The target is a MADS-box domain-containing protein from Pentapetalae.

Target sequence: MTRKRIEIKKIENLSARQVTFTKRRRGLIKKAHQLSTLCDAEIALIIFSSTGKLFEFSSSRSYSEESET

Starting minibinder: SPEEEERNKPFLIAIIFSEIEDPEFLERLKRLIMRRLIRMARRSGKARTLVLIQDMRGKPFGSMLIEGNNITYRPAQ

Structure prediction before any mutation:
């Protein structure tokens, strides 16, 4: 698929793509918890959706305290 | 010492994004993320921060290692 025509059709199934995104995000958070425990490491995830929404997770509170300026 | 051991533990950041079709929007995201990453690494108090950049399917886009003022970037092959 070297041309872009087919890629436009995948927008038609937006609801299914949102469900898949939500499931993948939950799986990533679960794996981050597991990795944090196994490696004794602080872990943060920054996840961007196709609509530009940002989702953050941290195994600690250090990253969640963002600078106000 | 306990403080040195905690400081020497790595801070791991994974940046994961869905497929983005607008290249101009992607470039704005890259700049925003860089500023945020530096801030997060500095506030963590860890000697090392490893950043992994990938899409939702696990395709790697690159990695960074932040050690104090030294930033090493390695693009995906």
């Amino acid at each position: 698929m070297t041309r872009k025509r087919i890629e436009i059709k995948k927008i038609e199934n937006l609801s299914a793509r949102q469900v898949t995104f939500t499931k993948r995000r939950r799986g990533l958070i679960k794996k981050a918890h597991q990795l944090s425990t196994l490696c004794d490491a602080e872990i943060a995830l920054i996840i961007f959706s196709s609509t530009g929404k940002l989702f953050e997770f941290s195994s600690s509170r250090s990253y969640s305290e963002e600078s106000e300026t | 010492s306990p403080e040195e051991e905690e400081r020497n533990k790595p801070f791991l950041i994974a940046i994961i994004f869905s497929e983005i079709e607008d290249p101009e929007f992607l470039e704005r995201l890259k700049r925003l993320i860089m500023r945020r990453l530096i801030r997060m690494a500095r506030r963590s108090g860890k000697a090392r921060t490893l950043v992994l950049i990938q899409d939702m399917r696990g395709k790697p886009f690159g990695s960074m290692l932040i050690e104090g003022n030294n930033i090493t970037y390695r693009p995906a092959q």

All structures and binding effects described here are computed predictions, not laboratory measurements.

## Position 44

What does Ser44Asn do in the binder's second helix, where serine only grazes target Ser62? The edit is predicted to be deleterious, and the binder can no longer be placed reliably. So faint an original contact does not explain the loss.

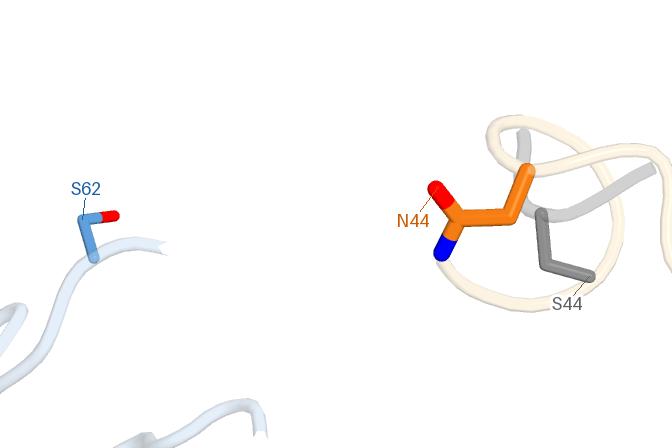
Ser44Asn beside target Ser62, with the old side chain gray, the new one orange and the target blue. Only one of the repeated predictions is pictured each time, with dashes for its possible hydrogen bonds; the description keeps to bonds found in a majority of the models.

## Positions 17 and 44

How does Phe17Trp + Ser44Gln fare, given that the binder's Phe17 rests on target Phe48 and its Ser44 skims target Ser62? This variant is a poorer predicted binder, with no dependable binding mode. Tryptophan may crowd the target, though either edit could be responsible.

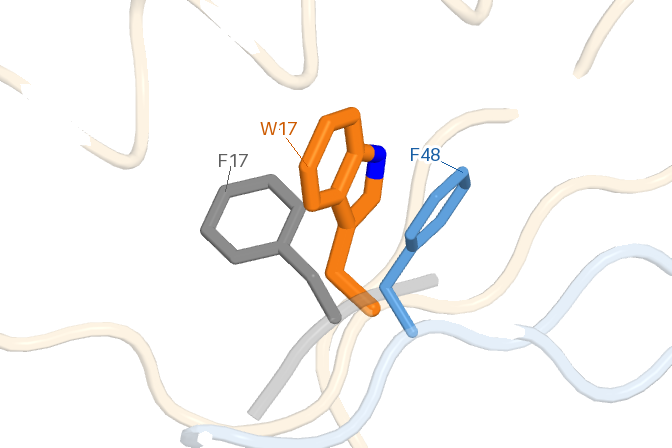
Phe17Trp beside target Phe48.

## Positions 44 and 46

What if Ser44Lys + Lys46Asn replaces that same serine and a loop lysine salt-bridged to target Glu42? The modelled interaction gets weaker, and the starting sequence remains the working design. The binder's placement becomes uncertain, perhaps because asparagine cannot supply the lysine's charge.

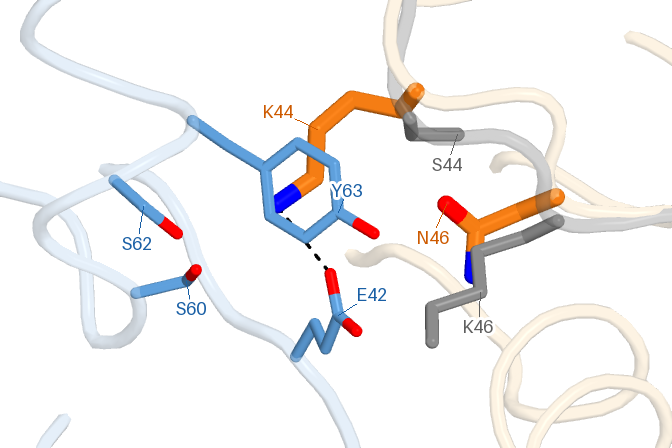
Ser44Lys + Lys46Asn near target Glu42 and Ser62.

## Position 18

The binder's Ser18, just past its first strand, touches target Ser49 and Ser50 and hydrogen-bonds backbone to backbone with target Phe48, so what follows from Ser18Asp? The edit is predicted to be highly beneficial and enters the working design. Aspartate keeps those contacts and adds target Phe21. Its negative charge may also suit the arginine-rich target helix, although it forms no salt bridge.

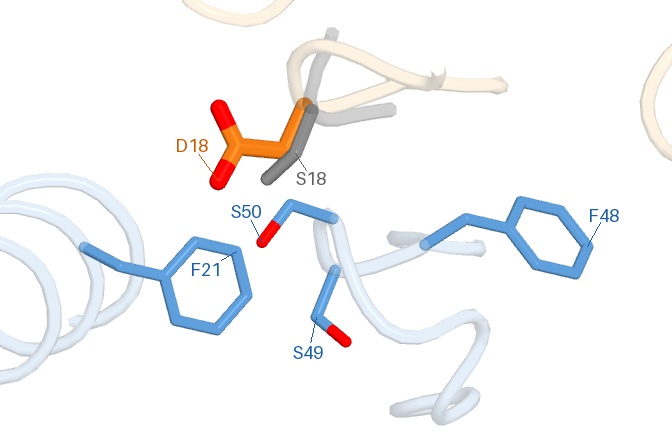
Ser18Asp among target Phe21, Phe48, Ser49 and Ser50.

## Positions 16 and 29

What comes of Ile16Phe + Leu29Val, where the strand isoleucine meets target Leu28 and Ile47 and the helix leucine meets target Phe48? The variant is expected to be a weaker binder than the working design. Both new residues keep these partners, while binder Leu12 loses target Ile43 and other contacts form. The larger ring may shift how the strand sits.

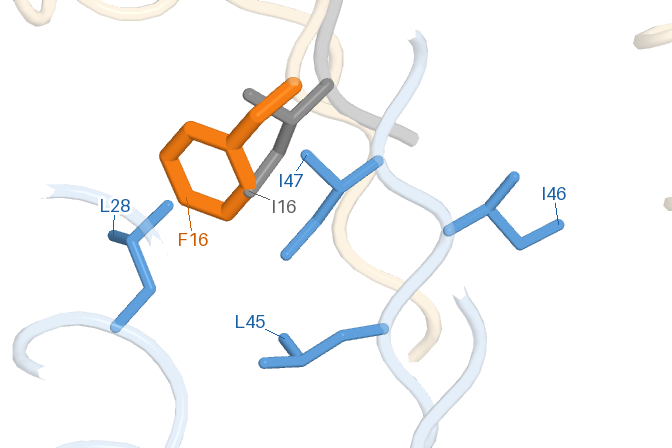
Ile16Phe near target Leu28 and Ile47.

## Positions 16 and 29 again

How do the same hydrophobic sites respond to Ile16Met + Leu29Trp? The pair is computed to be strongly unfavorable, and no reliable complex emerges. Replacing a strand-favoring branched residue or forcing tryptophan against target Phe48 could each spoil the fit.

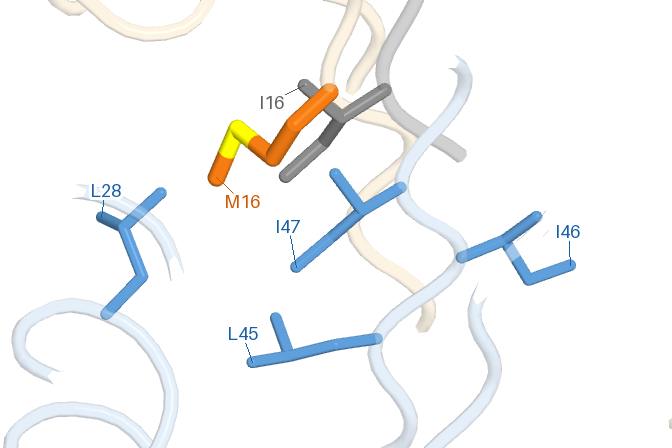
Ile16Met near target Leu28 and Ile47.

## Positions 18 and 46

What happens with Asp18Tyr + Lys46Asn, which replaces the aspartate against target Phe21, Ser49 and Ser50 and the lysine paired with target Glu42? The modelled interaction gets much weaker, leaving no trustworthy arrangement to inspect. Removing a charge near each end of the binder's strand is a possible cause.

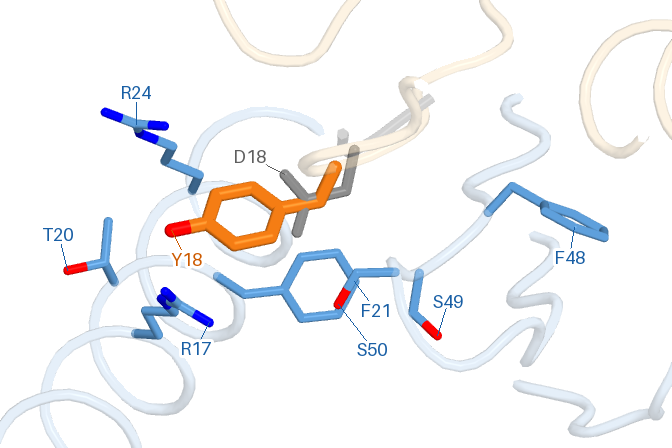
Asp18Tyr near target Arg17, Phe21, Arg24 and Ser50.

## Positions 16 and 33

What is the effect of Ile16Val + Ile33Gly, trimming one isoleucine against target Leu28 and Ile47 and another against target Phe48? The variant is a better predicted binder and becomes the working design. Valine keeps its contacts, while glycine hardly reaches the target. Binder Ile20, Phe25 and Leu29 gain target Ser50, Thr51 and Gly52 respectively, suggesting that less bulk lets the binder settle against this turn.

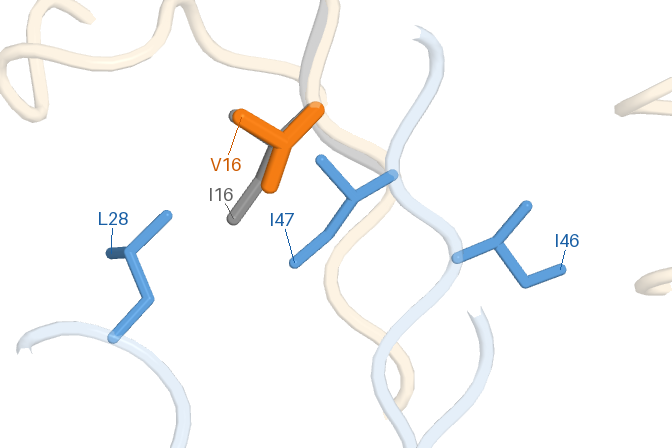
Ile16Val beside target Leu28, Ile46 and Ile47.

## Positions 36 and 57

Binder Arg36 lies on target Ile46 and Leu54 and salt-bridges target Glu56, while binder Arg57 abuts the like-charged target Arg24, so how does Arg36Tyr + Arg57Glu fare? It is predicted to be severely deleterious. Tyrosine retains target Ile46 but trades the salt bridge for a hydrogen bond, and glutamate scarcely reaches target Arg24. Lost charge pairing and lost packing elsewhere may both contribute.

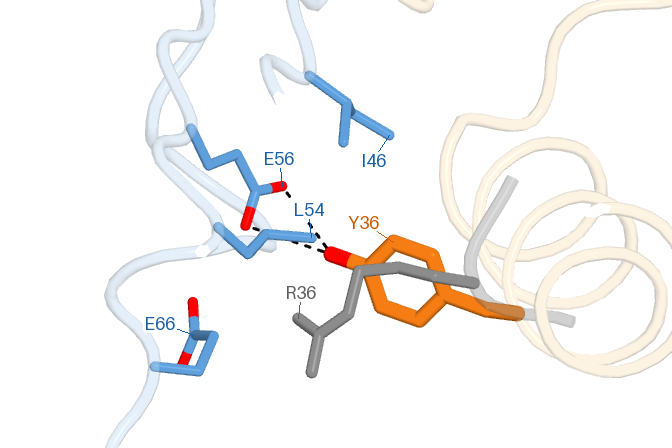
Arg36Tyr near target Ile46, Leu54 and Glu56.

## Positions 11 and 12

What does Phe11Trp + Leu12Ile do to the strand, where phenylalanine covers target Glu42, Ile43 and Ala44 and leucine touches target Ile43? The pair is computed to be unfavorable. Isoleucine preserves leucine's contacts, but tryptophan leaves target Ile43 and Ala44 for Tyr63, which suggests that the bigger ring fits the strand less well.

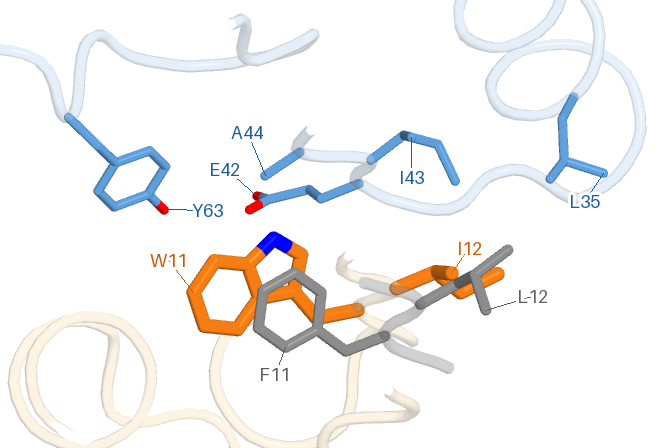
Phe11Trp + Leu12Ile near target Glu42, Ile43, Ala44 and Tyr63.

## Positions 18 and 57

What about Asp18Tyr + Arg57Gln, changing the aspartate by target Phe21, Ser49 and Ser50 and the arginine by target Arg24? A weaker binder is expected. Tyrosine keeps target Phe21 and adds a backbone hydrogen bond, but no longer nestles against the serines, while glutamine largely withdraws. Aspartate's size or charge may suit this spot better.

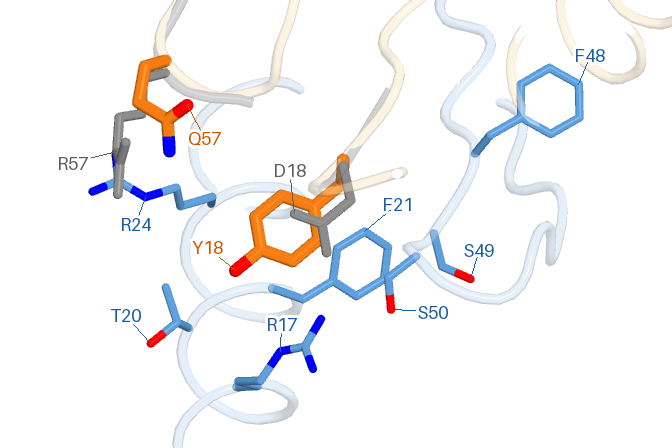
Asp18Tyr + Arg57Gln near target Phe21, Arg24, Ser49 and Ser50.

## Positions 25 and 57

How does Phe25Leu + Arg57Asp compare, replacing a helix ring on target Thr51 and Gly52 and the arginine beside target Arg24? It is predicted to be neutral and is not kept. Aspartate forms a salt bridge with that target arginine, while leucine only brushes the turn, so a gain and a loss may cancel.

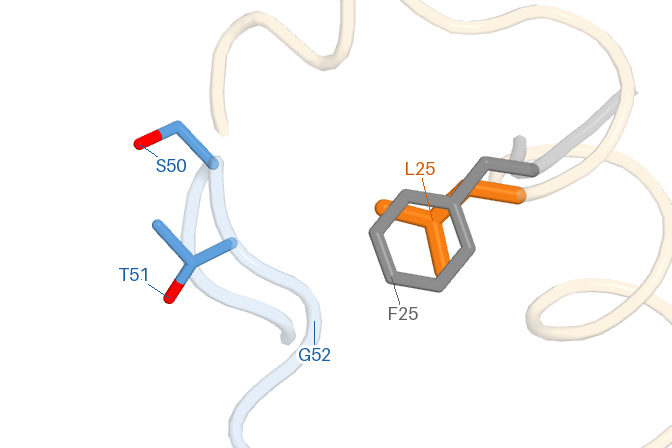
Phe25Leu beside target Ser50, Thr51 and Gly52.

## Positions 19 and 57

What results from Glu19Lys + Arg57Glu, reversing one loop charge that skims target Ser50 and another facing target Arg24? This is a far poorer predicted binder. The new glutamate salt-bridges target Arg24 and the lysine stays peripheral, but binder Ile15 and Ile20 lose contacts. Lysine may be unwelcome near the target's positive helix.

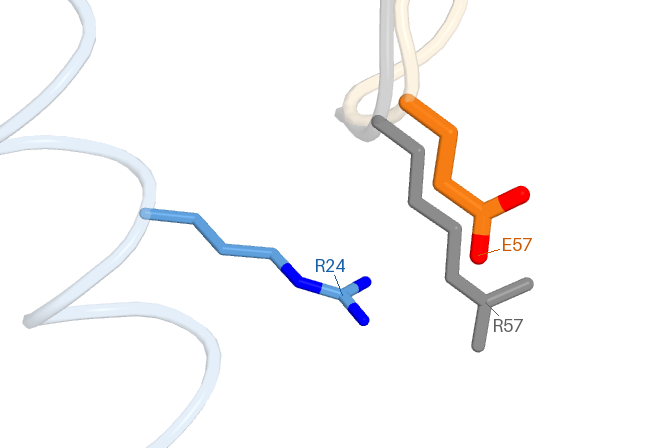
Arg57Glu beside target Arg24.

## Positions 12 and 37

What if Leu12Ala + Leu37Ala shortens a strand leucine on target Ile43 and a helix leucine just reaching target Ile46? The modelled interaction gets stronger, and both edits join the working design. Binder Ala12 keeps the backbone hydrogen bonds to target Glu42 and Ala44, and binder Ile13 now also touches the latter. Several other contacts disappear, so the contacts give no clear explanation.

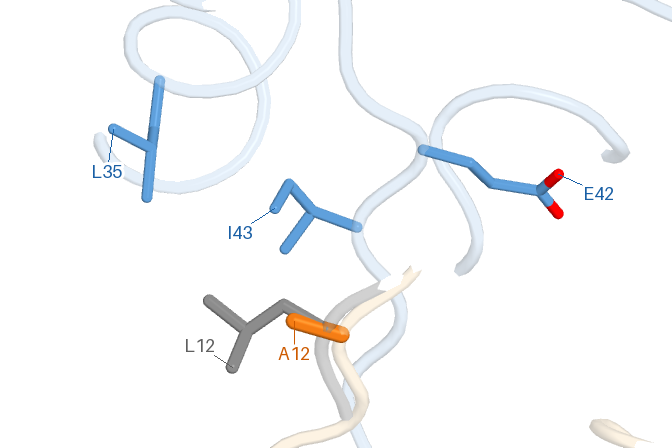
Leu12Ala near target Leu35, Glu42 and Ile43.

## Position 56

How does Met56Phe affect a binder loop that leans on target Phe21, Arg24 and Leu28? Predicted binding is essentially unchanged, so methionine stays. The ring additionally reaches target Arg25 and Ile47, but methionine may already cover this patch adequately.

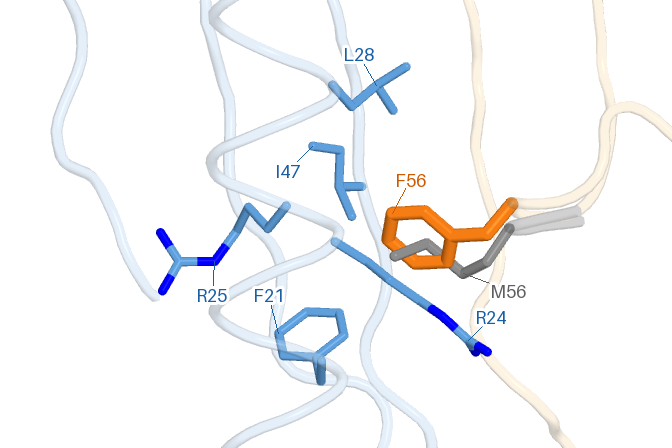
Met56Phe among target Phe21, Arg24, Arg25, Leu28 and Ile47.

## Positions 12 and 16

What does Ala12Leu + Val16Thr do, where both residues bond to the target's backbone and valine also touches target Leu28? The pair is computed to be neutral and is left out. Leucine regains target Ile43, and threonine keeps valine's contacts, probably through its similar shape. Alanine may therefore be dispensable at binder position 12.

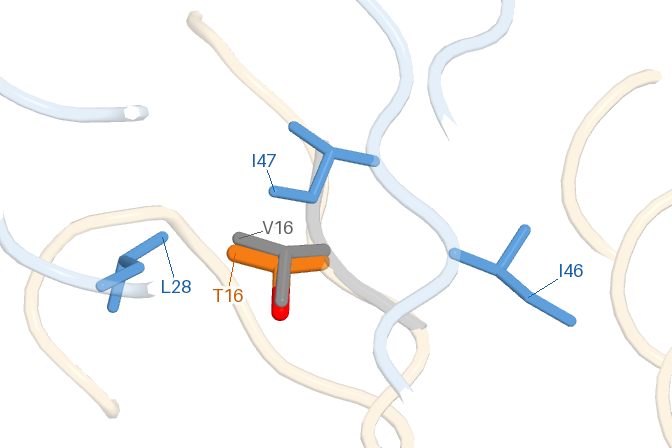
Val16Thr beside target Leu28, Ile46 and Ile47.

## Positions 14 and 25

What follows from Ala14Ile + Phe25Leu, with alanine backbone-bonded to target Ala44 and Ile46 and phenylalanine against target Thr51 and Gly52? The modelled interaction holds steady, and the working design stands. Isoleucine keeps the bonds and adds target Leu45, possibly offsetting leucine's looser contact with the turn.

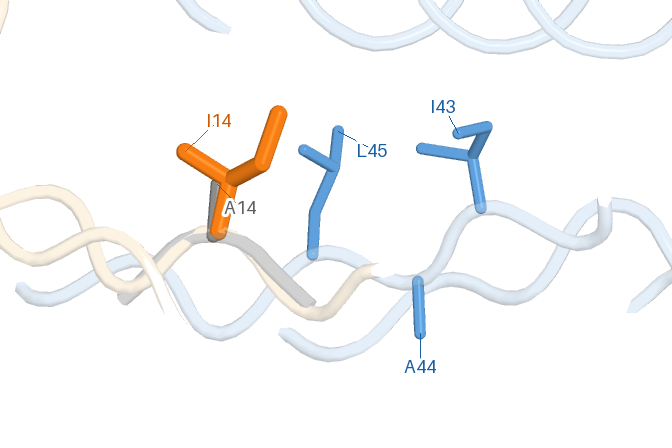
Ala14Ile beside target Ile43, Ala44 and Leu45.

## Positions 12 and 36

How does Ala12Met + Arg36Asn fare, replacing the alanine bonded to target Glu42 and Ala44 and the arginine engaging target Leu54 and Glu56? The variant is expected to bind about equally well and is not adopted. Methionine adds target Ile43, while asparagine loses the salt bridge. Either that bridge matters little or the added packing compensates.

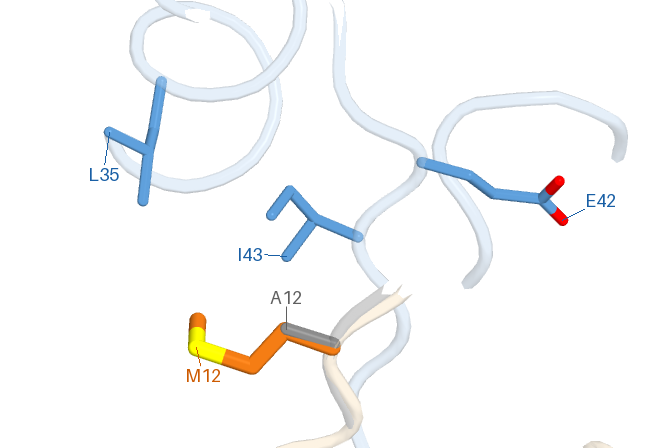
Ala12Met near target Leu35, Glu42 and Ile43.

## What the target favors

The best design carries Leu12Ala + Ile16Val + Ser18Asp + Ile33Gly + Leu37Ala and is a far better predicted binder than the start, with a confidently modelled interface.

Final sequence: SPEEEERNKPFAIAIVFDEIEDPEFLERLKRLGMRRAIRMARRSGKARTLVLIQDMRGKPFGSMLIEGNNITYRPAQ

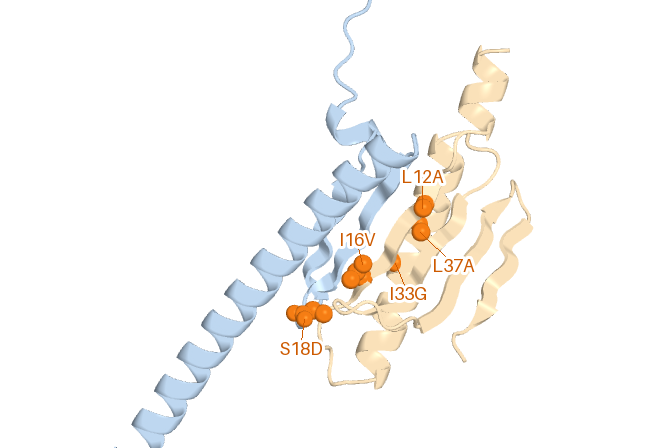
The final complex, with the target pale blue, the binder pale orange and the changed side chains as orange spheres.

The predictions favor a binder strand whose positions 10, 12, 14, 16 and 18 hydrogen-bond along the target backbone from Glu42 to Phe48. Aspartate at binder position 18 is the clearest preference, being the only gain isolated by a single edit. Position 16 appears to suit a compact branched side chain against target Leu28, while 12 and 14 accept alanine or larger nonpolar residues.

Around this strand, the favored design covers target Phe48 with binder Ile15, Phe17, Leu29 and Leu32, and meets the target helix with a hydrophobic residue at binder position 56. Small residues at binder positions 33 and 37 accompany predicted gains, though only in paired edits.

The predictions argue for keeping binder Lys46 opposite target Glu42 and leaving binder Ser44 alone. On the evidence of paired edits, they disfavor tryptophan at binder positions 11, 17 and 29, phenylalanine or methionine at 16, tyrosine at 18 or 36, and lysine at 19. An extra contact, even a salt bridge to target Arg24, does not ensure stronger predicted binding.